Biochemist: The target is an HTH cro/C1-type domain-containing protein: MKKNLKIQNNIRRLRFFADEMTQQELAFKAGISRQTVIAMEAGKYSPSLELAFRIAEVFKVDITEVFSYKKI

The starting antibody Fv, numbered sequentially along each chain, is: VH: QVQLVQSGAEVKKPGSSVKVSCKASGGTDDFYKVSWVRQAPGQGLEYLGWILPFSGRTKYNEKFKGRVTITADKSTSTAYMELSSLRSEDTAVYYCARHVLILPTDKLLEYWGQGTMVTVSS VL: DVVMTQSPLSLPVTLGQPASISCRSSQSLLRRFGNSRLYWFQQRPGQSPRRLIYKVSNRDSGVPDRFSGSGSGTDFTLKISRVEAEDVGVYYCMQSRNGLATFGQGTKLEIK

Co-folded model of the target and the binder:
Amino acid sequence: MKKNLKIQNNIRRLRFFADEMTQQELAFKAGISRQTVIAMEAGKYSPSLELAFRIAEVFKVDITEVFSYKKI
Amino acid sequence: QVQLVQSGAEVKKPGSSVKVSCKASGGTDDFYKVSWVRQAPGQGLEYLGWILPFSGRTKYNEKFKGRVTITADKSTSTAYMELSSLRSEDTAVYYCARHVLILPTDKLLEYWGQGTMVTVSS
Amino acid sequence: DVVMTQSPLSLPVTLGQPASISCRSSQSLLRRFGNSRLYWFQQRPGQSPRRLIYKVSNRDSGVPDRFSGSGSGTDFTLKISRVEAEDVGVYYCMQSRNGLATFGQGTKLEIK
């Protein structure tokens, strides 16, 4: 099975620059569990397209500032 | 090691504008915040605003809204603060600060420029 | 707008003695999640500011353990357990609620 290690994310840095938002606060704002946020930051959870856009809206940035694709 | 070097001192007349630069040297990451802070002679620190160069987002102190513009050029790792309609009470040292989160260690680093004296006099 | 008020504004201290600086905010800095974004800065004579404490009580790297921060809500304190000559300077609290910071007026620490 494919791993989602090719998708990179900037969630930890974005939380820091968003008034040092916690994983729990992001979970609350995005309507997901704290565990899902933890897994997503670690690259162990691949969000749906809808969730990816909700996260970008939470940070008020373009989705490409949150997630990117890099060849390994 | 990041170093922030600001542009040199300026003497300005009331009603004019000033643009102060803040350039980082050394290894740089695209994900950082730049804040601008000023200090009038013998006075405390006053926050002007910030920019996130990776997104272009800014926020300004309401006291200065309309007179302050903060910009960044990622290609040169340089941030700018422009203050218009200068008054004598704008005489101050203007500082830039860069805020960086280092991963994976989660170290919070903060670097300050040396300050730029702006004197507004007739 | 959140106004930060420091007390005292001038703090003469005998070497080796403790010092305490109060900072009060005009609005509560409590967060639903996480610690209040309340910071302490030191500005030594002729130098740029330096962050000492972030999020109320966390010391920055390289800050001696004689510095400690505490507080909640609207009332915050910076303590120096044993003042040394190198501690001379002006101390500022700062809050960054809603992404825009405001500073206290500063407390000038001097050696008697």
């Amino acid at each position: 099975m494919k791993k989602n290690l090719k998708i990179q994310n900037n969630i930890r840095r974005l939380r820091f620059f968003a008034d040092e938002m916690t994983q729990q606060e992001l979970a609350f704002k995005a309507g997901i569990s704290r565990q899902t946020v933890i897994a997503m930051e670690a690259g162990k959870y691949s969000p749906s397209l809808e969730l990816a856009f909700r996260i970008a809206e939470v940070f008020k940035v373009d989705i490409t500032e949150v997630f990117s694709y890099k060849k390994i | 090691q990041v170093q922030l070097v600001q542009s040199g001192a300026e003497v300005k007349k009331p009603g004019s504008s000033v643009k102060v630069s803040c350039k980082a040297s050394g290894g740089t990451d695209d994900f950082y915040k730049v804040s601008w802070v000023r200090q009038a002679p013998g006075q405390g620190l006053e926050y002007l605003g910030w920019i996130l160069p990776f997104s272009g987002r800014t926020k300004y102190n309401e006291k200065f809204k309309g007179r302050v513009t903060i910009t960044a050029d990622k290609s040169t790792s340089t941030a700018y603060m422009e203050l218009s309609s200068l008054r004598s009470e704008d005489t101050a040292v203007y500082y830039c600060a860069r805020h960086v989160l280092i991963l994976p260690t989660d170290k919070l680093l903060e670097y300050w420029g040396q300050g730029t004296m702006v004197t507004v006099s007739s | 707008d959140v106004v930060m008020t420091q007390s005292p504004l001038s703090l003469p201290v005998t070497l080796g003695q403790p010092a305490s600086i109060s900072c009060r905010s005009s609005q509560s800095l409590l967060r639903r999640f996480g610690n209040s974004r309340l910071y302490w800065f030191q500005q030594r004579p002729g130098q740029s500011p330096r962050r000492l404490i972030y999020k109320v009580s966390n010391r920055d790297s390289g800050v001696p353990d004689r510095f400690s921060g505490s507080g909640s809500g609207t009332d915050f304190t910076l303590k120096i357990s044993r003042v040394e000559a190198e501690d001379v300077g002006v101390y500022y609290c700062m809050q960054s609620r809603n992404g825009l910071a405001t500073f206290g007026q500063g407390t000038k620490l001097e050696i008697k």

Structural biologist: Every structure and binding effect here is computed rather than measured.

Biochemist: How does heavy-chain K33F affect affinity?

Structural biologist: Predicted affinity falls sharply. The lysine, in CDR-H1, rests against target F17. With phenylalanine, no reliable binding pose emerges, so contacts cannot explain the loss.

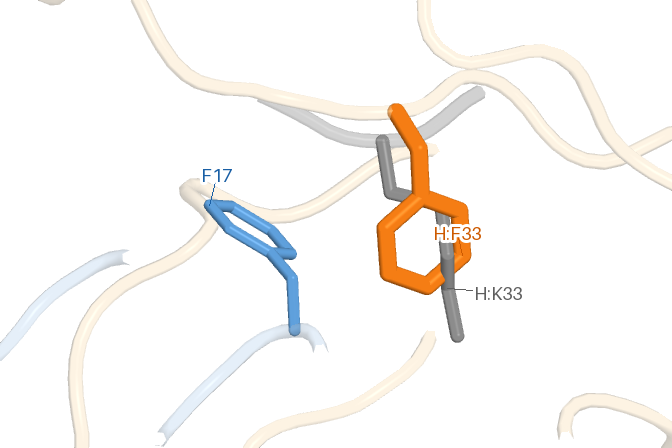
Heavy-chain K33F is overlaid on the earlier pose near target F17, with the old side chain gray, the new orange and target residues blue. Here and below, any dashes link polar atoms that lie close in one sampled model; some don't hold up in repeat predictions, and the text doesn't count them.

Biochemist: What is the net effect of heavy-chain K33I?

Structural biologist: A large predicted loss, again without a dependable pose. Hydrophobicity alone apparently cannot replace this lysine beside target F17. The starting design remains the baseline.

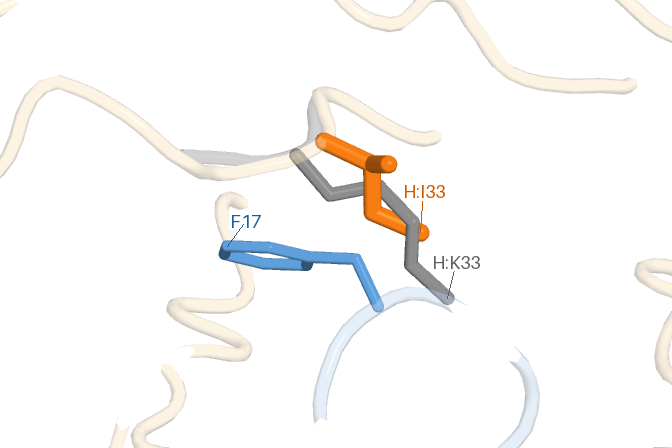
Heavy-chain K33I is overlaid on the earlier pose beside target F17.

Biochemist: Is binding better or worse with heavy-chain H99W/D106N/L108I?

Structural biologist: Predicted to be better, making this the baseline. Within CDR-H3, W99 grazes target F16 as well as F17, N106 replaces a salt bridge to target R12 with a hydrogen bond, and I108 preserves packing against target F16. No single substitution can take the credit.

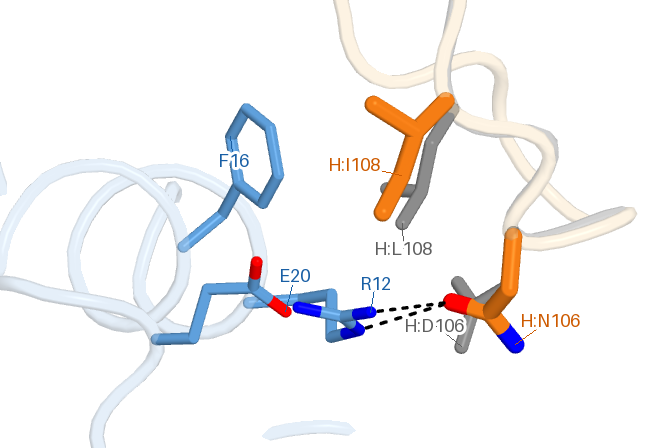
Heavy-chain D106N/L108I is shown with target R12, F16 and E20.

Biochemist: What does heavy-chain P53V/I108L do to binding strength?

Structural biologist: Computed strength is about unchanged, so the baseline stays. Position 53 in CDR-H2 makes no lasting contact either way, and target F16 seems to accept either aliphatic isomer at heavy-chain 108.

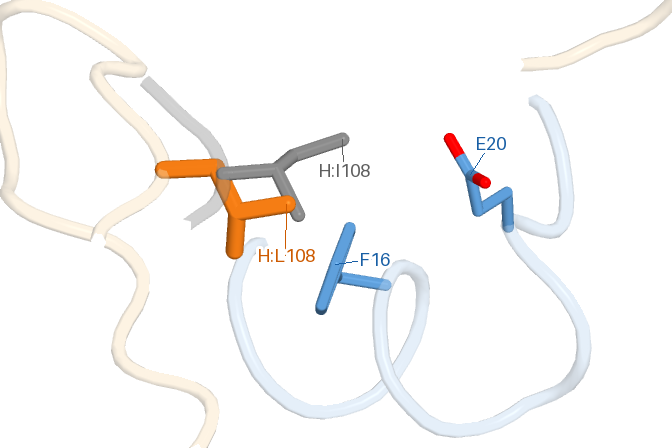
Heavy-chain I108L appears beside target F16 and E20.

Biochemist: How does affinity respond to heavy-chain L52Y with light-chain R32K/F33I?

Structural biologist: Modelled affinity drops steeply. Heavy-chain Y52 adds a hydrogen bond to the target F16 backbone, and light-chain I33 keeps the phenylalanine's partners. However, light-chain K32 loses target F28, and several CDR-H1 contacts disappear. Those losses may outweigh the additions.

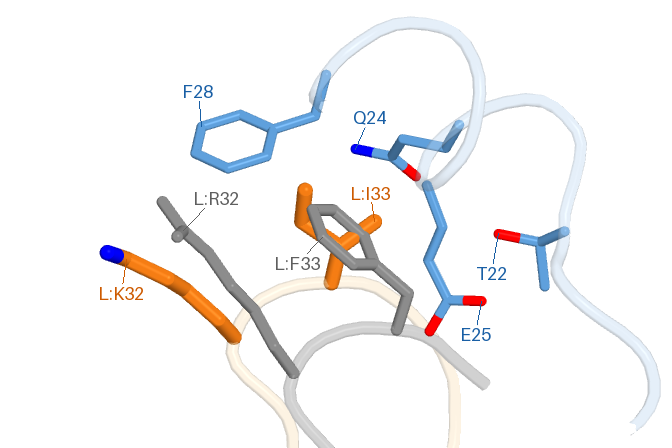
Light-chain R32K/F33I is drawn with target T22, Q24, E25 and F28.

Biochemist: What is the net result of heavy-chain V100A/L101N with light-chain F33L?

Structural biologist: A large computed loss. In the baseline, heavy-chain V100 has no stable contact, but L101 nestles against target R12, R13 and F16, while light-chain F33 covers target Q24, E25 and F28. Disturbing either patch could be costly, though the variant's pose is too uncertain to tell.

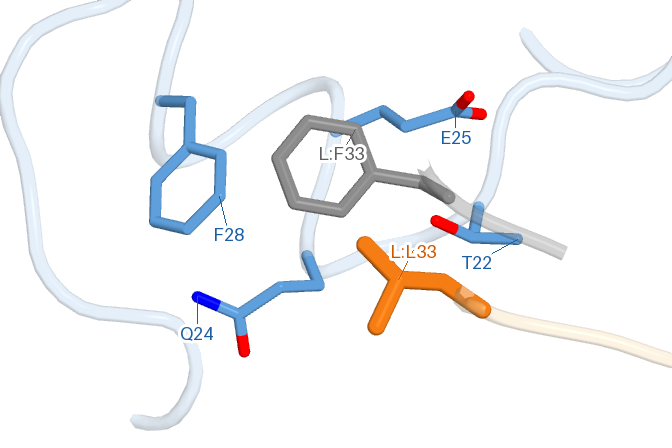
Light-chain F33L is shown with target T22, Q24, E25 and F28.

Biochemist: Does heavy-chain S55A leave binding better or worse?

Structural biologist: Neither; predicted binding is about equal, and the baseline stands. This CDR-H2 serine lies against target V61, which alanine only brushes. The hydroxyl seems dispensable.

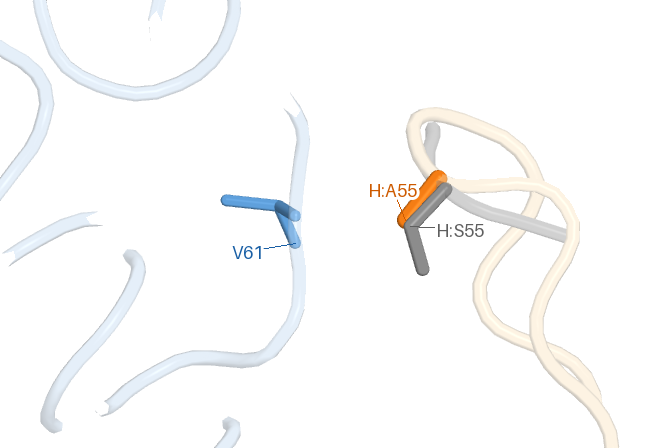
Heavy-chain S55A appears beside target V61.

Biochemist: What impact does heavy-chain S55F/W99Y have on binding strength?

Structural biologist: Predicted strength increases, giving a new baseline. F55 reaches target L14 and E65, while Y99 only skims target F17. The ring at 55 plausibly buries more surface than serine, although neighbouring heavy-chain F54 loses contacts and this step isolates neither substitution.

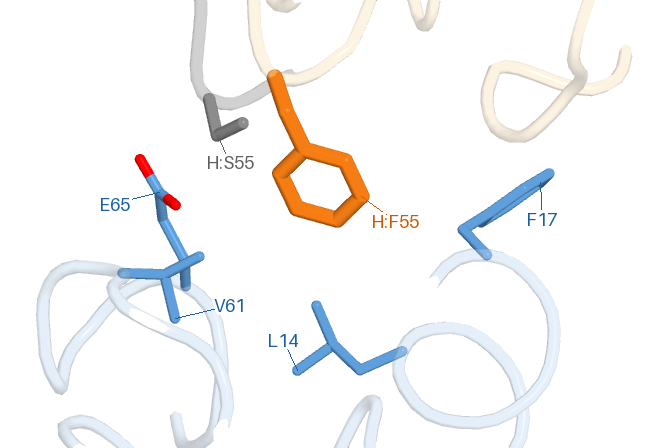
Heavy-chain S55F is drawn among target L14, F17, V61 and E65.

Biochemist: Evaluate heavy-chain F55S/I102V with light-chain R31K.

Structural biologist: Expected affinity decreases. Heavy-chain S55 gives up target L14 and E65, while position 102 has no steady contact either way. Light-chain K31 loses arginine's salt bridges to target D19 and E25, suggesting that positive charge alone is insufficient there.

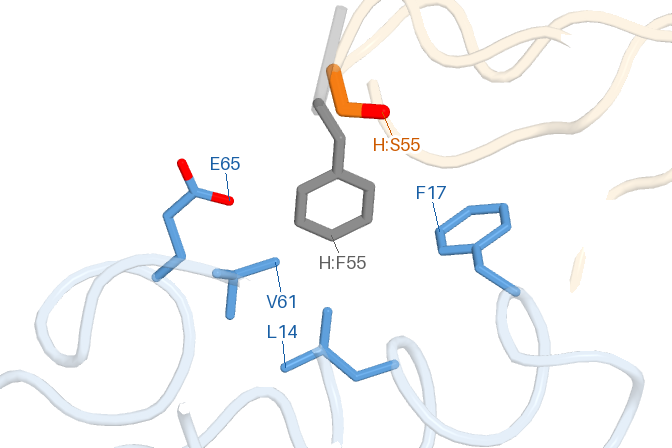
Heavy-chain F55S is drawn among target L14, F17, V61 and E65.

Biochemist: What is the net effect of light-chain R32I/G34A/S96M?

Structural biologist: A modelled loss. In CDR-L1, I32 loses target F28 and A34 merely grazes target T22 and E25. In CDR-L3, M96 hardly reaches target D19, like the serine before it. The added bulk seems not to repay the lost packing.

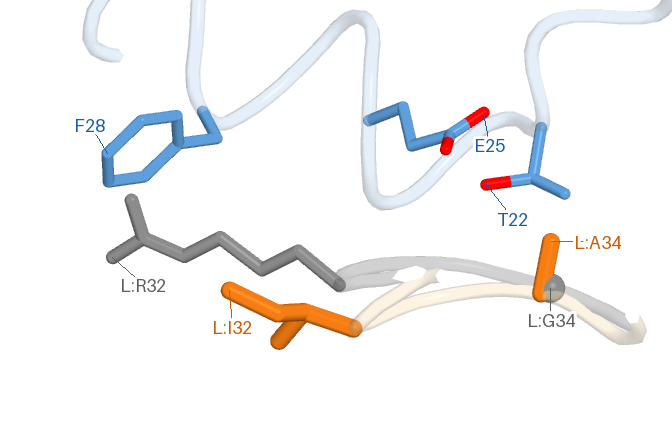
Light-chain R32I/G34A appears with target T22, E25 and F28.

Biochemist: Is heavy-chain K33L with light-chain R31H/R97N better or worse?

Structural biologist: Worse, by prediction. Heavy-chain L33 still meets target F17, but light-chain H31 loses both salt bridges, and N97 loses a faint contact with target D19. Histidine, shorter and mostly neutral, probably suits those acidic partners poorly.

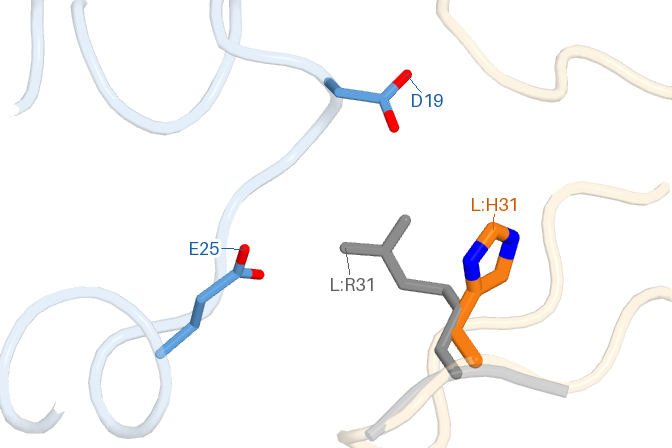
Light-chain R31H is shown with target D19 and E25.

Biochemist: How does heavy-chain L103E/N106Y with light-chain F33Y affect binding strength?

Structural biologist: Computed strength barely moves, so the baseline holds. Heavy-chain E103 gains a salt bridge to target R13 but leaves R12, and Y106 trades its hydrogen bond for packing against target R12 and F16. Light-chain Y33 keeps target Q24 and E25 but loses F28. These changes may cancel.

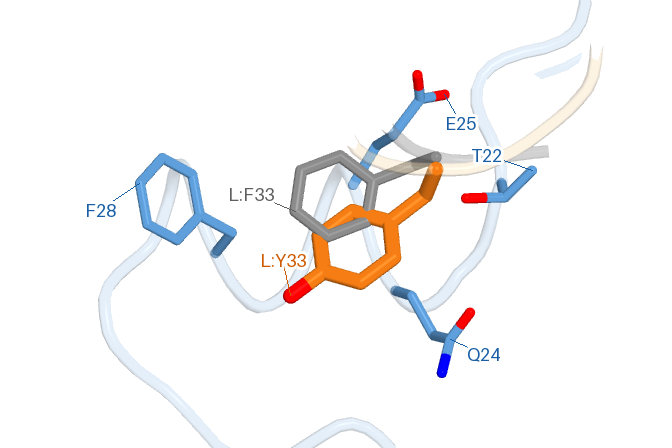
Light-chain F33Y appears with target T22, Q24, E25 and F28.

Biochemist: What happens to affinity with heavy-chain F31T?

Structural biologist: Predicted affinity increases, and this becomes the baseline. Phenylalanine lies against target N10, R13 and F17; threonine contacts R13, F16 and F17 and hydrogen-bonds to R13. Heavy-chain D30 gains a salt bridge to that arginine, while heavy-chain F54 and F55 settle onto target F17 as heavy-chain K33 leaves it. A small polar residue may let these loops fit more closely.

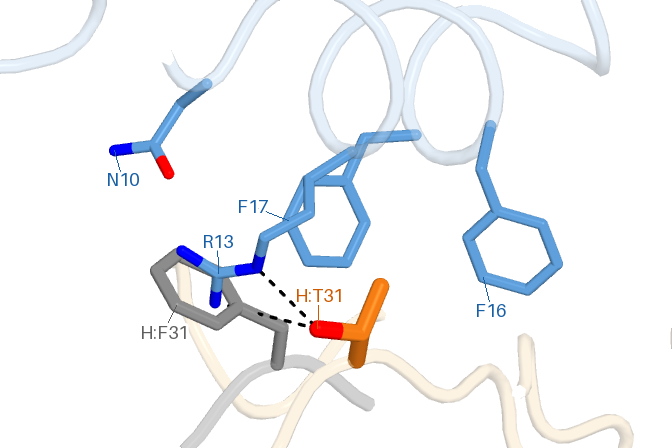
Heavy-chain F31T is shown with target N10, R13, F16 and F17.

Biochemist: What is the net result of heavy-chain T31F/N106D with light-chain R32I?

Structural biologist: A predicted loss. Heavy-chain D106 regains its salt bridge to target R12, but target R13 loses its bonds to heavy-chain residues 30 and 31, and light-chain I32 lets go of target F28. This fits a preference for threonine, without isolating it.

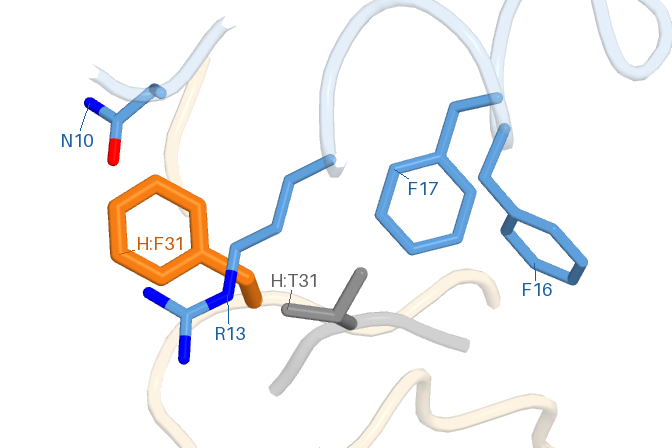
Heavy-chain T31F is shown with target N10, R13, F16 and F17.

Biochemist: Does heavy-chain L101Y bind better or worse?

Structural biologist: Worse, as modelled. Tyrosine keeps target R12, R13 and F16 and adds F17, yet heavy-chain N106 loses its hydrogen bond, and heavy-chain T31 and F54 each lose an aromatic partner. The larger ring may crowd its neighbours.

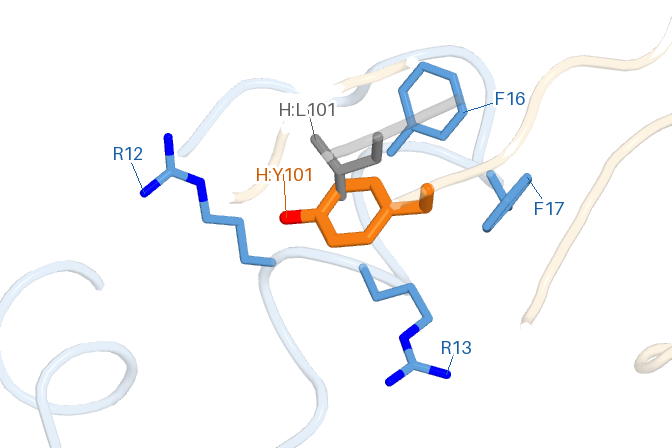
Heavy-chain L101Y is drawn among target R12, R13, F16 and F17.

Biochemist: Identify the impact of heavy-chain P104D with light-chain F33E.

Structural biologist: Expected binding strength decreases. Light-chain E33 retains target Q24 but loses E25 and F28, perhaps through charge repulsion and the missing ring. Heavy-chain 104 makes no lasting contact either way, though removing proline could loosen CDR-H3.

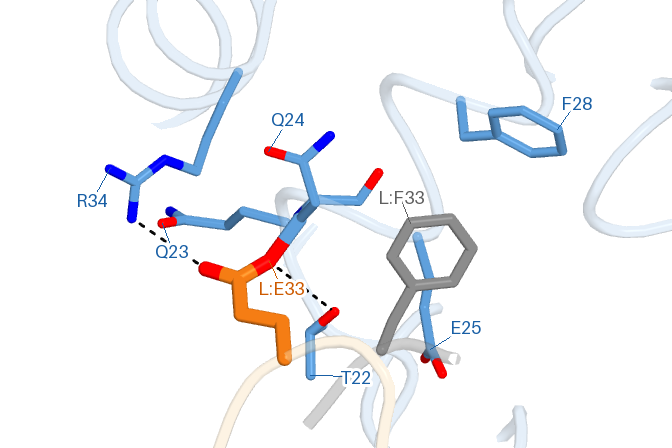
Light-chain F33E appears with target residues including Q24, E25 and F28.

Biochemist: Which design is best overall?

Structural biologist: The one carrying heavy-chain F31T/S55F/H99Y/D106N/L108I and the original light chain. It is predicted to bind far better than the start, with a confidently modelled interface: VH: QVQLVQSGAEVKKPGSSVKVSCKASGGTDDTYKVSWVRQAPGQGLEYLGWILPFFGRTKYNEKFKGRVTITADKSTSTAYMELSSLRSEDTAVYYCARYVLILPTNKILEYWGQGTMVTVSS VL: DVVMTQSPLSLPVTLGQPASISCRSSQSLLRRFGNSRLYWFQQRPGQSPRRLIYKVSNRDSGVPDRFSGSGSGTDFTLKISRVEAEDVGVYYCMQSRNGLATFGQGTKLEIK

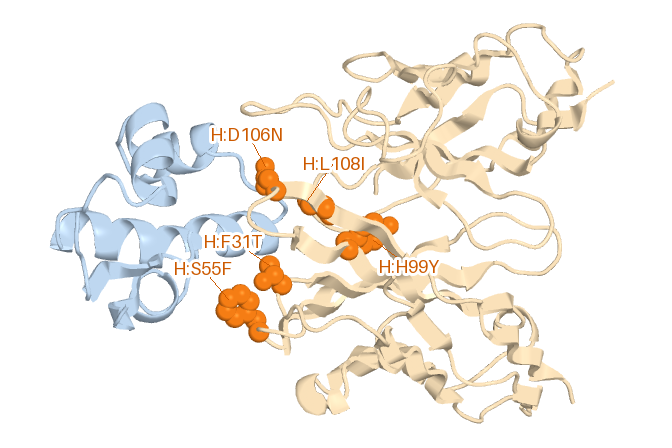
The final complex shows the target pale blue and the binder pale orange, with side chains that differ from the start as orange spheres.

Biochemist: What does this target want from a binder?

Structural biologist: The predictions favor hydrophobic cover for the helical target residues F16 and F17: aliphatic heavy-chain L52, L101 and I108, with aromatic F54 and F55. Target R12 and R13 take polar partners, namely heavy-chain N106, D30 and the small T31, the only substitution to give a gain when tried alone.

On the light chain, they favor R31 and R37 facing acidic target E25 and D19, R32 against target F28, and an aromatic residue at 33 over target Q24 and E25.

They disfavor hydrophobic replacements for heavy-chain K33 and tyrosine at heavy-chain 101. Replacing light-chain R31 or R32, or removing the ring at light-chain 33, also looks unfavorable, though that evidence comes only from combined substitutions.